# Substitutions in a minibinder against a Campylobacter NosL family protein

Our target is a NosL family protein from Campylobacter, or possibly one domain of it.

Target sequence: MKFIALLLSAVFALWAGNLTSEANINAYKGAKERIELPKDARCAVCGMPIKNKQWATLIKAGGKDYYFDGVKDMAHFYFADDVAKEAYVSDYYTLEKIDAKEAFYVHGSNVFGPMGEEFIPFKDEAKANSFMKDHAGKGVIKFDEIKTFIGK

The site combines loops bearing Y28, R34, Y92 and Y93, a strand residue, L95, and helical positions including K53, Q54, K127 and D134. Against it we set a 67-residue minibinder that makes contact through two helices.

Starting binder: GITPEELEDLIELIEAIIALEAMLAAGGLSEEERDKTEDALEEAQTIFARGVDHIVSRTARELEEAQ

Predicted starting complex, target first:
Amino acid sequence: MKFIALLLSAVFALWAGNLTSEANINAYKGAKERIELPKDARCAVCGMPIKNKQWATLIKAGGKDYYFDGVKDMAHFYFADDVAKEAYVSDYYTLEKIDAKEAFYVHGSNVFGPMGEEFIPFKDEAKANSFMKDHAGKGVIKFDEIKTFIGK
Amino acid sequence: GITPEELEDLIELIEAIIALEAMLAAGGLSEEERDKTEDALEEAQTIFARGVDHIVSRTARELEEAQ
Repeated sequence: MKFIALLLSAVFALWAGNLTSEANINAYKGAKERIELPKDARCAVCGMPIKNKQWATLIKAGGKDYYFDGVKDMAHFYFADDVAKEAYVSDYYTLEKIDAKEAFYVHGSNVFGPMGEEFIPFKDEAKANSFMKDHAGKGVIKFDEIKTFIGK
Repeated sequence: GITPEELEDLIELIEAIIALEAMLAAGGLSEEERDKTEDALEEAQTIFARGVDHIVSRTARELEEAQ
């Protein structure tokens, strides 16, 4: 009884202290940067609206931003030519924006993206290895290795 | 099992979800504020679901390894 009352009081106090939209968004996001989708964003490869924001990826090239519905479509765009590009992915667990070349990717797992089989990105290798074991992944690779898996 | 840090993170996330849901239910948000609040709520729910999956999967593997 006393512990339940204390818990309810703590929840109410935190709820009341986070009533502003800006304060709640900031508390949720913490210090970590996210990929921010523009309104009505479409995948630059498949042309479909990006519905699953957690799978969004980003390429910055030539002063333009290109958004994609997953790592696989982004990689097709990235490796299509030698134009200088900045590529970003979202950590699977935290949604933190990561430089695509610094991320670790699990391929061949039982976790599917919006377009089927997907490369699942992680900020650190330990999380990628754990995910691989728990989700029947075939391996942990780096961004440049993806080129060999998406074909010619 | 769950670590104290992981439990604290999940609790903070639940509190954020509750606050965001309350803001949407109360009304009075501009269209821009509503869109941002809904986006933040969807993101928080995704992180929560995936965090639970991670902990459950790891706990199941730990139990299997103990056999």

Every structure and binding effect here is a computational prediction, with nothing measured at the bench. We compare each mutant with the reference, the best design so far, beginning with this sequence.

## A22V and R61G

We alter the binder by A22V and R61G, and its predicted grip loosens. Binder A22 rests against target W15, while R61 hydrogen-bonds to target S130 and forms a salt bridge with D134. Neither replacement holds a contact. We might suspect the missing bridge, but this pair cannot separate the two effects.

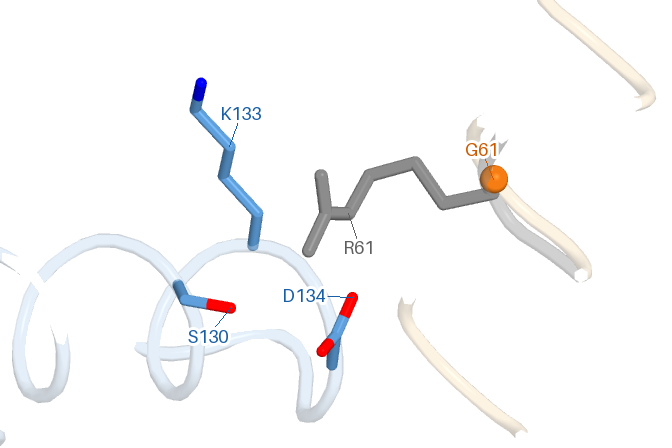
R61G beside target S130, K133 and D134, with the old side chain gray, the new orange and target residues blue. Only one of the repeated predictions is pictured each time, with dashes for its possible hydrogen bonds; the discussion ignores those that don't recur across predictions.

## A22Y

With A22Y, the binder is predicted to grip about the same. Tyrosine gives up target W15, and binder A44 loses a backbone hydrogen bond to target Y28, while binder L20 picks up target I25. These changes may offset one another, and we keep the starting reference.

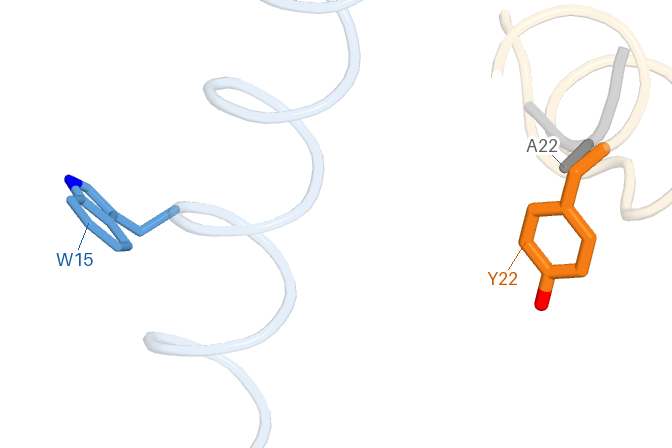
A22Y beside target W15.

## H54Y

In the presence of H54Y, modelled binding appears enhanced. Both rings lie against target Y93 and K127, so the partners alone don't explain the gain. Perhaps the larger tyrosine better covers the neighbouring ring and the lysine's hydrocarbon stem. This mutant becomes the reference.

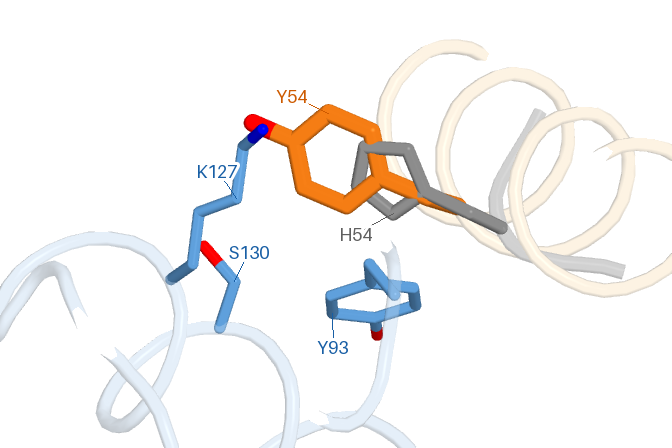
H54Y with target Y93, K127 and S130.

## A22L

We introduce A22L, and the computed grip stays much as it was. In this reference the alanine touches target A13, whereas leucine finds no lasting partner. That contact seems to count for little, and we retain alanine.

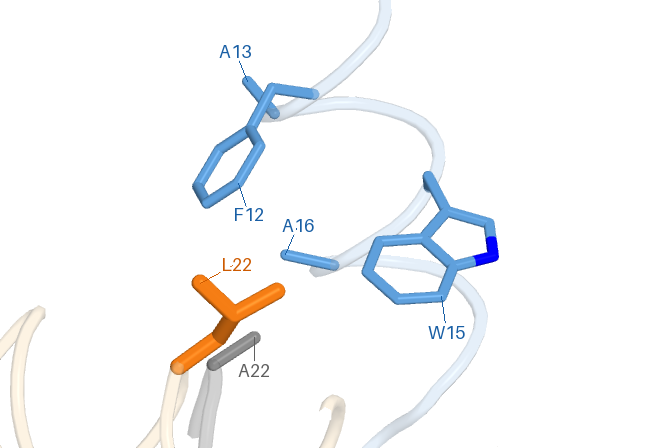
A22L with target F12, A13, W15 and A16.

## E15L and I47W

With E15L and I47W, the binder is expected to grip far worse. Position 15 loses only a glancing contact with target F12. Binder I47 sits against target T94 and L95; tryptophan keeps T94 but trades L95 for Y28 and K32. The bulky ring may fit poorly here, though neither substitution is tested alone.

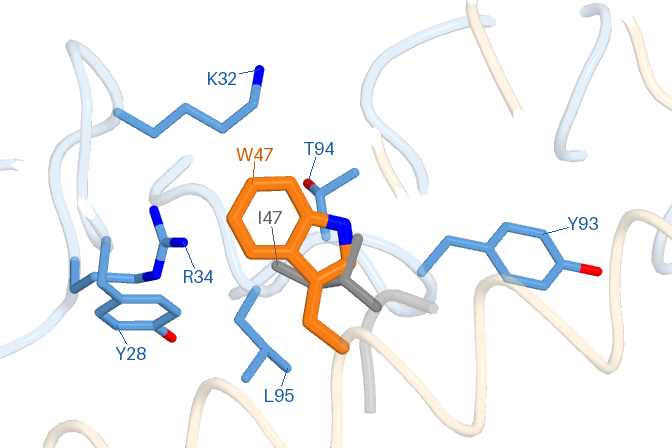
I47W amid target Y28, K32, T94 and L95.

## R61N

With R61N present, predicted binding appears greatly diminished. Arginine's bonds to target S130 and D134 disappear, and asparagine merely grazes S130 and K133. Binder D53 also loses its hydrogen bond to target H135, and new contacts from binder R50 and S57 don't compensate. We can infer that position 61 needs reach and positive charge.

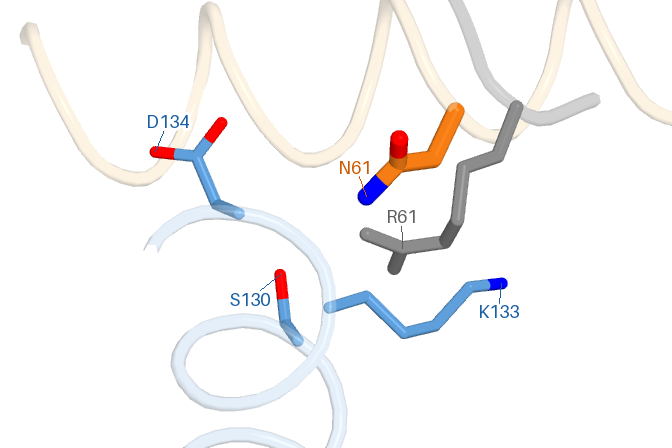
R61N near target S130, K133 and D134.

## E42D

The binder is altered by E42D, leaving its modelled grip essentially unchanged. Either acid only brushes target Q54, so shortening the side chain probably disturbs little. The reference stands.

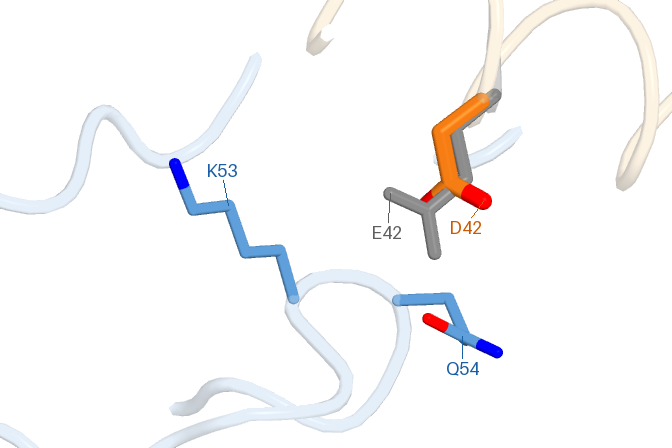
E42D beside target K53 and Q54.

## R50E

With R50E, the predicted grip is far weaker. Arginine lies against target Y92 and Y93 and hydrogen-bonds to the Y92 backbone. Glutamate still touches both rings but bonds to target Q54 instead, and binder D53 loses target H135. A likely reason is that glutamate cannot donate a hydrogen bond to a backbone carbonyl.

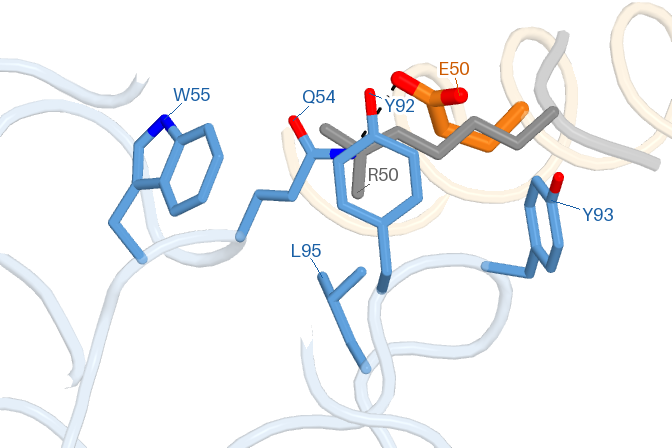
R50E with target Q54, Y92 and Y93.

## E43A

In the presence of E43A, computed binding appears enhanced. Glutamate forms salt bridges with target R34 and K53 and touches Y28 and L95, while alanine meets only R34. Binder M23 also loses target S21. These losses don't explain an improvement, although confining a charged group can cost more than its bridges repay. We carry E43A forward alongside H54Y.

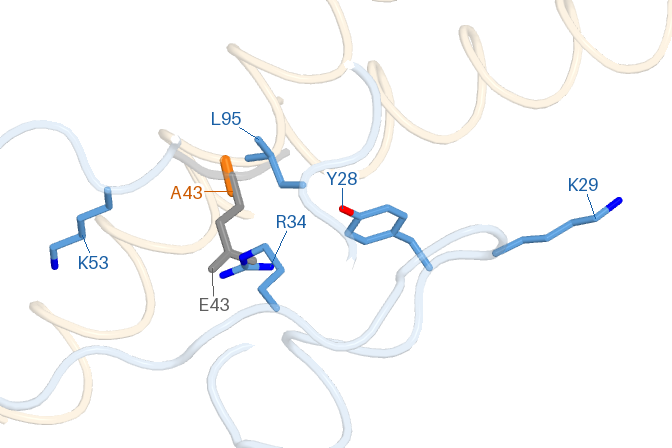
E43A among target Y28, R34, K53 and L95.

## K36G and E42Y

We make K36G and E42Y together, and the predicted grip loosens. Binder K36 has no stable partner, and glycine hardly reaches target N24. Tyrosine turns a faint contact with target Q54 into a hydrogen bond and packing against K53 and Q54, but the binder shifts position. That movement, or glycine's tendency to destabilize helices, may outweigh the added contacts.

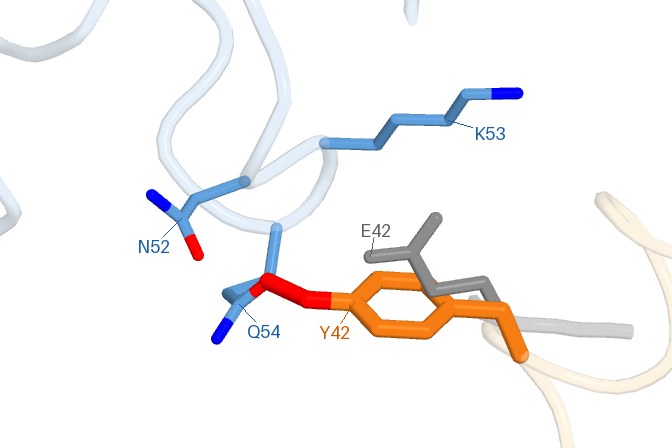
E42Y beside target N52, K53 and Q54.

## A43L

With A43L, the binder is modelled to grip worse. The side chain exchanges target R34 for L95, and binder E31 loses its salt bridge to target K39. Since alanine outranks both glutamate and leucine, small size seems to matter here, beyond simply removing a charge.

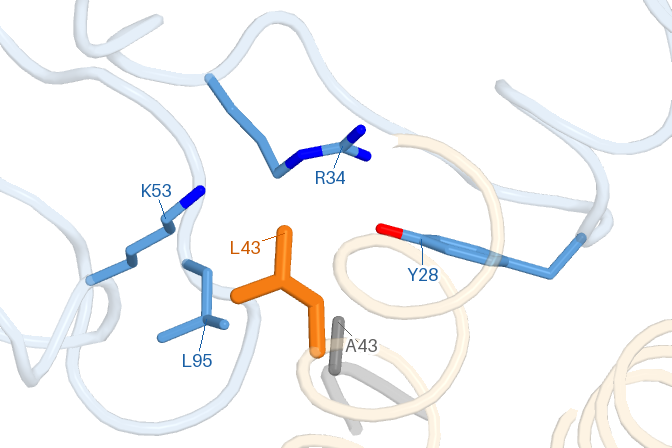
A43L among target Y28, R34, K53 and L95.

## A22F and R61V

When A22F and R61V are present, predicted binding appears sharply diminished. Binder A22 now has no regular partner, and phenylalanine just skims target A16. Valine touches target K133 but forfeits the D134 bridge. The binder moves, linking its E12 to the target K29 backbone and its E65 to target K133. The result fits a need for R61, without isolating it.

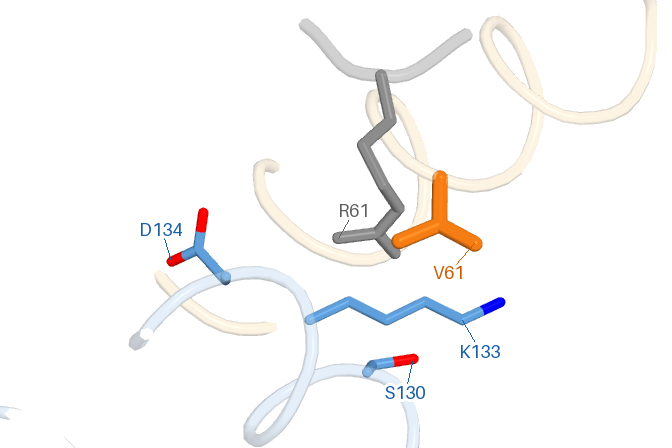
R61V near target S130, K133 and D134.

## R50I and R61D

We alter the binder by R50I and R61D, and its computed grip loosens greatly. Gone are the arginines that bond to the target Y92 backbone and D134. This mutant cannot be placed reliably, so we have no new contacts to read, though aspartate could plausibly repel target D134.

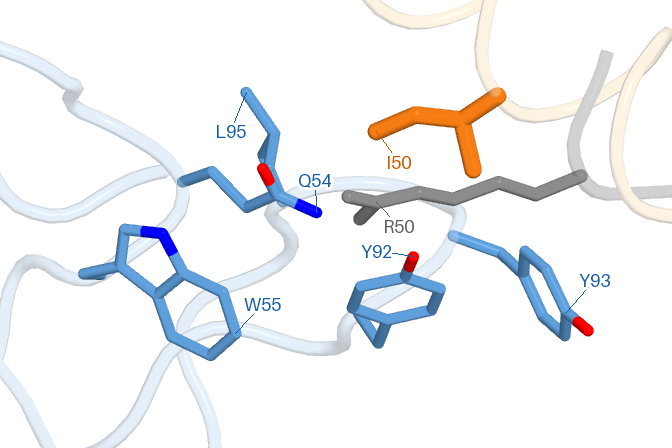
R50I with target Q54, Y92 and Y93.

## E8H

With E8H, the binder is expected to grip about as well. Neither residue at this first-helix position keeps hold of the target, which probably explains the indifference. We stay with glutamate.

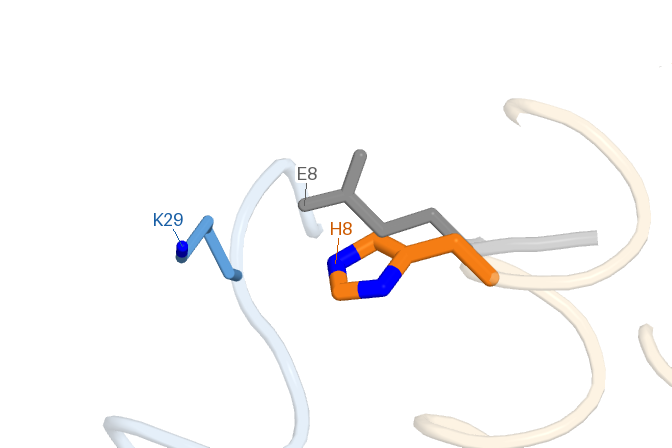
E8H and target K29.

## R50Q

In the presence of R50Q, modelled binding appears diminished. Glutamine still leans on target Y92 but loses Y93 and the backbone hydrogen bond, and the binder settles differently. Even a neutral hydrogen-bond donor falls short, suggesting that arginine's length or charge matters too.

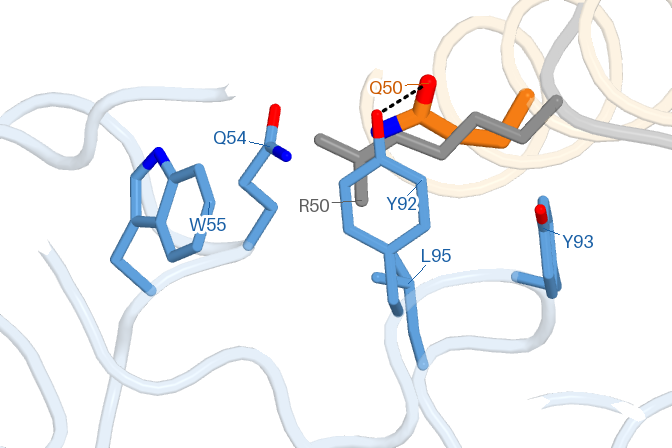
R50Q beside target Q54, Y92 and Y93.

## M23Q

We substitute M23Q, and the predicted grip holds roughly level. The side chain swaps target T20 for A23. Binder E12 gains target Y28 and a salt bridge to K29, and binder L20 meets target N24. The extra contacts bring no clear advantage, so methionine stays.

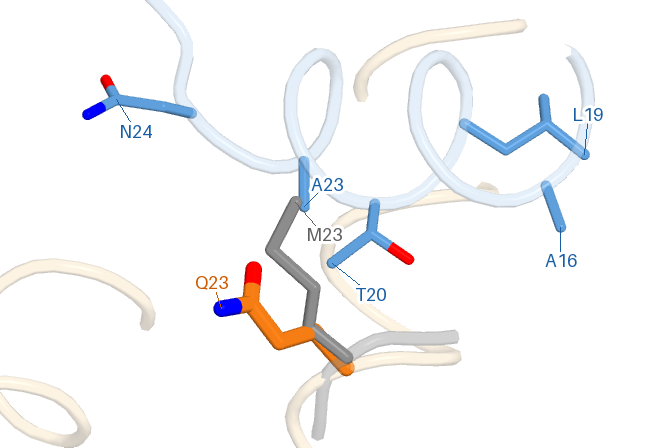
M23Q with target T20, A23 and N24.

## L20N and S57N

With L20N and S57N, the binder is predicted to grip better. Binder L20 lacks a consistent partner, whereas N20 rests on target N24. At position 57, both serine and asparagine touch target D134. The binder also repositions, bringing its E12 against target Y28. Amides may suit these polar neighbours, but we cannot credit either alone. Both enter the reference.

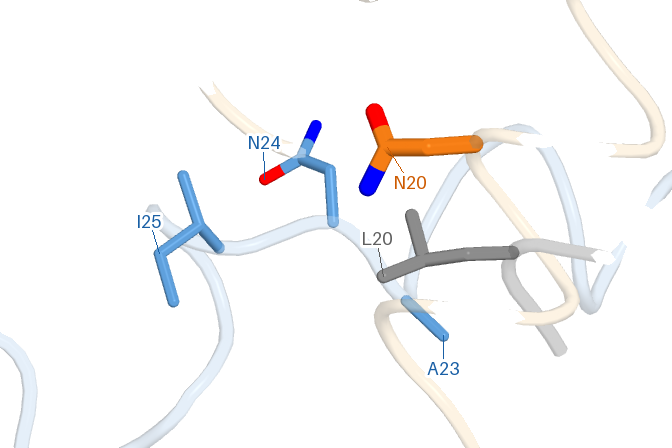
L20N beside target A23, N24 and I25.

## T46L and Y54W

With T46L and Y54W in place, computed binding appears diminished. Position 46 still meets target Q54 and L95, and position 54 still meets target Y93, K127 and S130. Unchanged partners leave the loss unexplained, though either larger side chain might crowd its site.

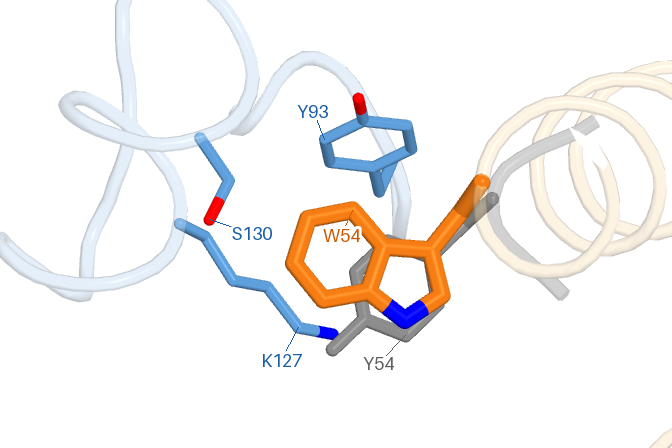
Y54W with target Y93, K127 and S130.

## D9E and D35A

The binder is altered by D9E and D35A, and its predicted grip remains about the same. Either acid at position 9 lies against target Y28, while alanine at 35 drops a salt bridge to target K39. That bridge may be dispensable, unless D9E compensates. We keep neither substitution.

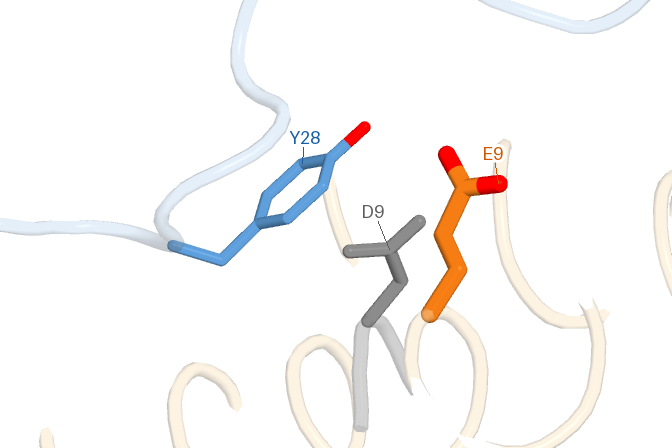
D9E beside target Y28.

## What this target wants

Our best design carries L20N, E43A, H54Y and S57N. Its predicted binding is far better than the starting binder's, and its interface is modelled with confidence.

Best binder: GITPEELEDLIELIEAIIANEAMLAAGGLSEEERDKTEDALEAAQTIFARGVDYIVNRTARELEEAQ

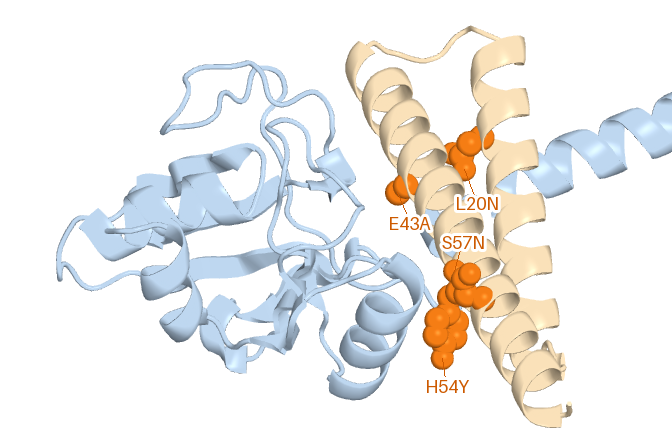
The whole complex, with the target pale blue, the binder pale orange and side chains that differ from the start as orange spheres.

The predictions favor an interface carried mainly by the binder's second helix. They call for arginine at 50, reaching the target Y92 backbone, and arginine at 61, pairing with target D134. They prefer tyrosine at 54 against target Y93 and K127, and a small alanine at 43 beside target R34. On evidence from paired substitutions only, they also favor asparagines at 20 and 57, and retaining binder T46 and I47 against target L95.

Binder positions 8, 22 and 23 appear tolerant of the single substitutions tried, and 42 accepts either acid. The predictions argue against replacing either arginine or enlarging position 43, and, more tentatively, against tryptophan at 47 or 54. They also caution us against judging a substitution simply by the contacts it adds.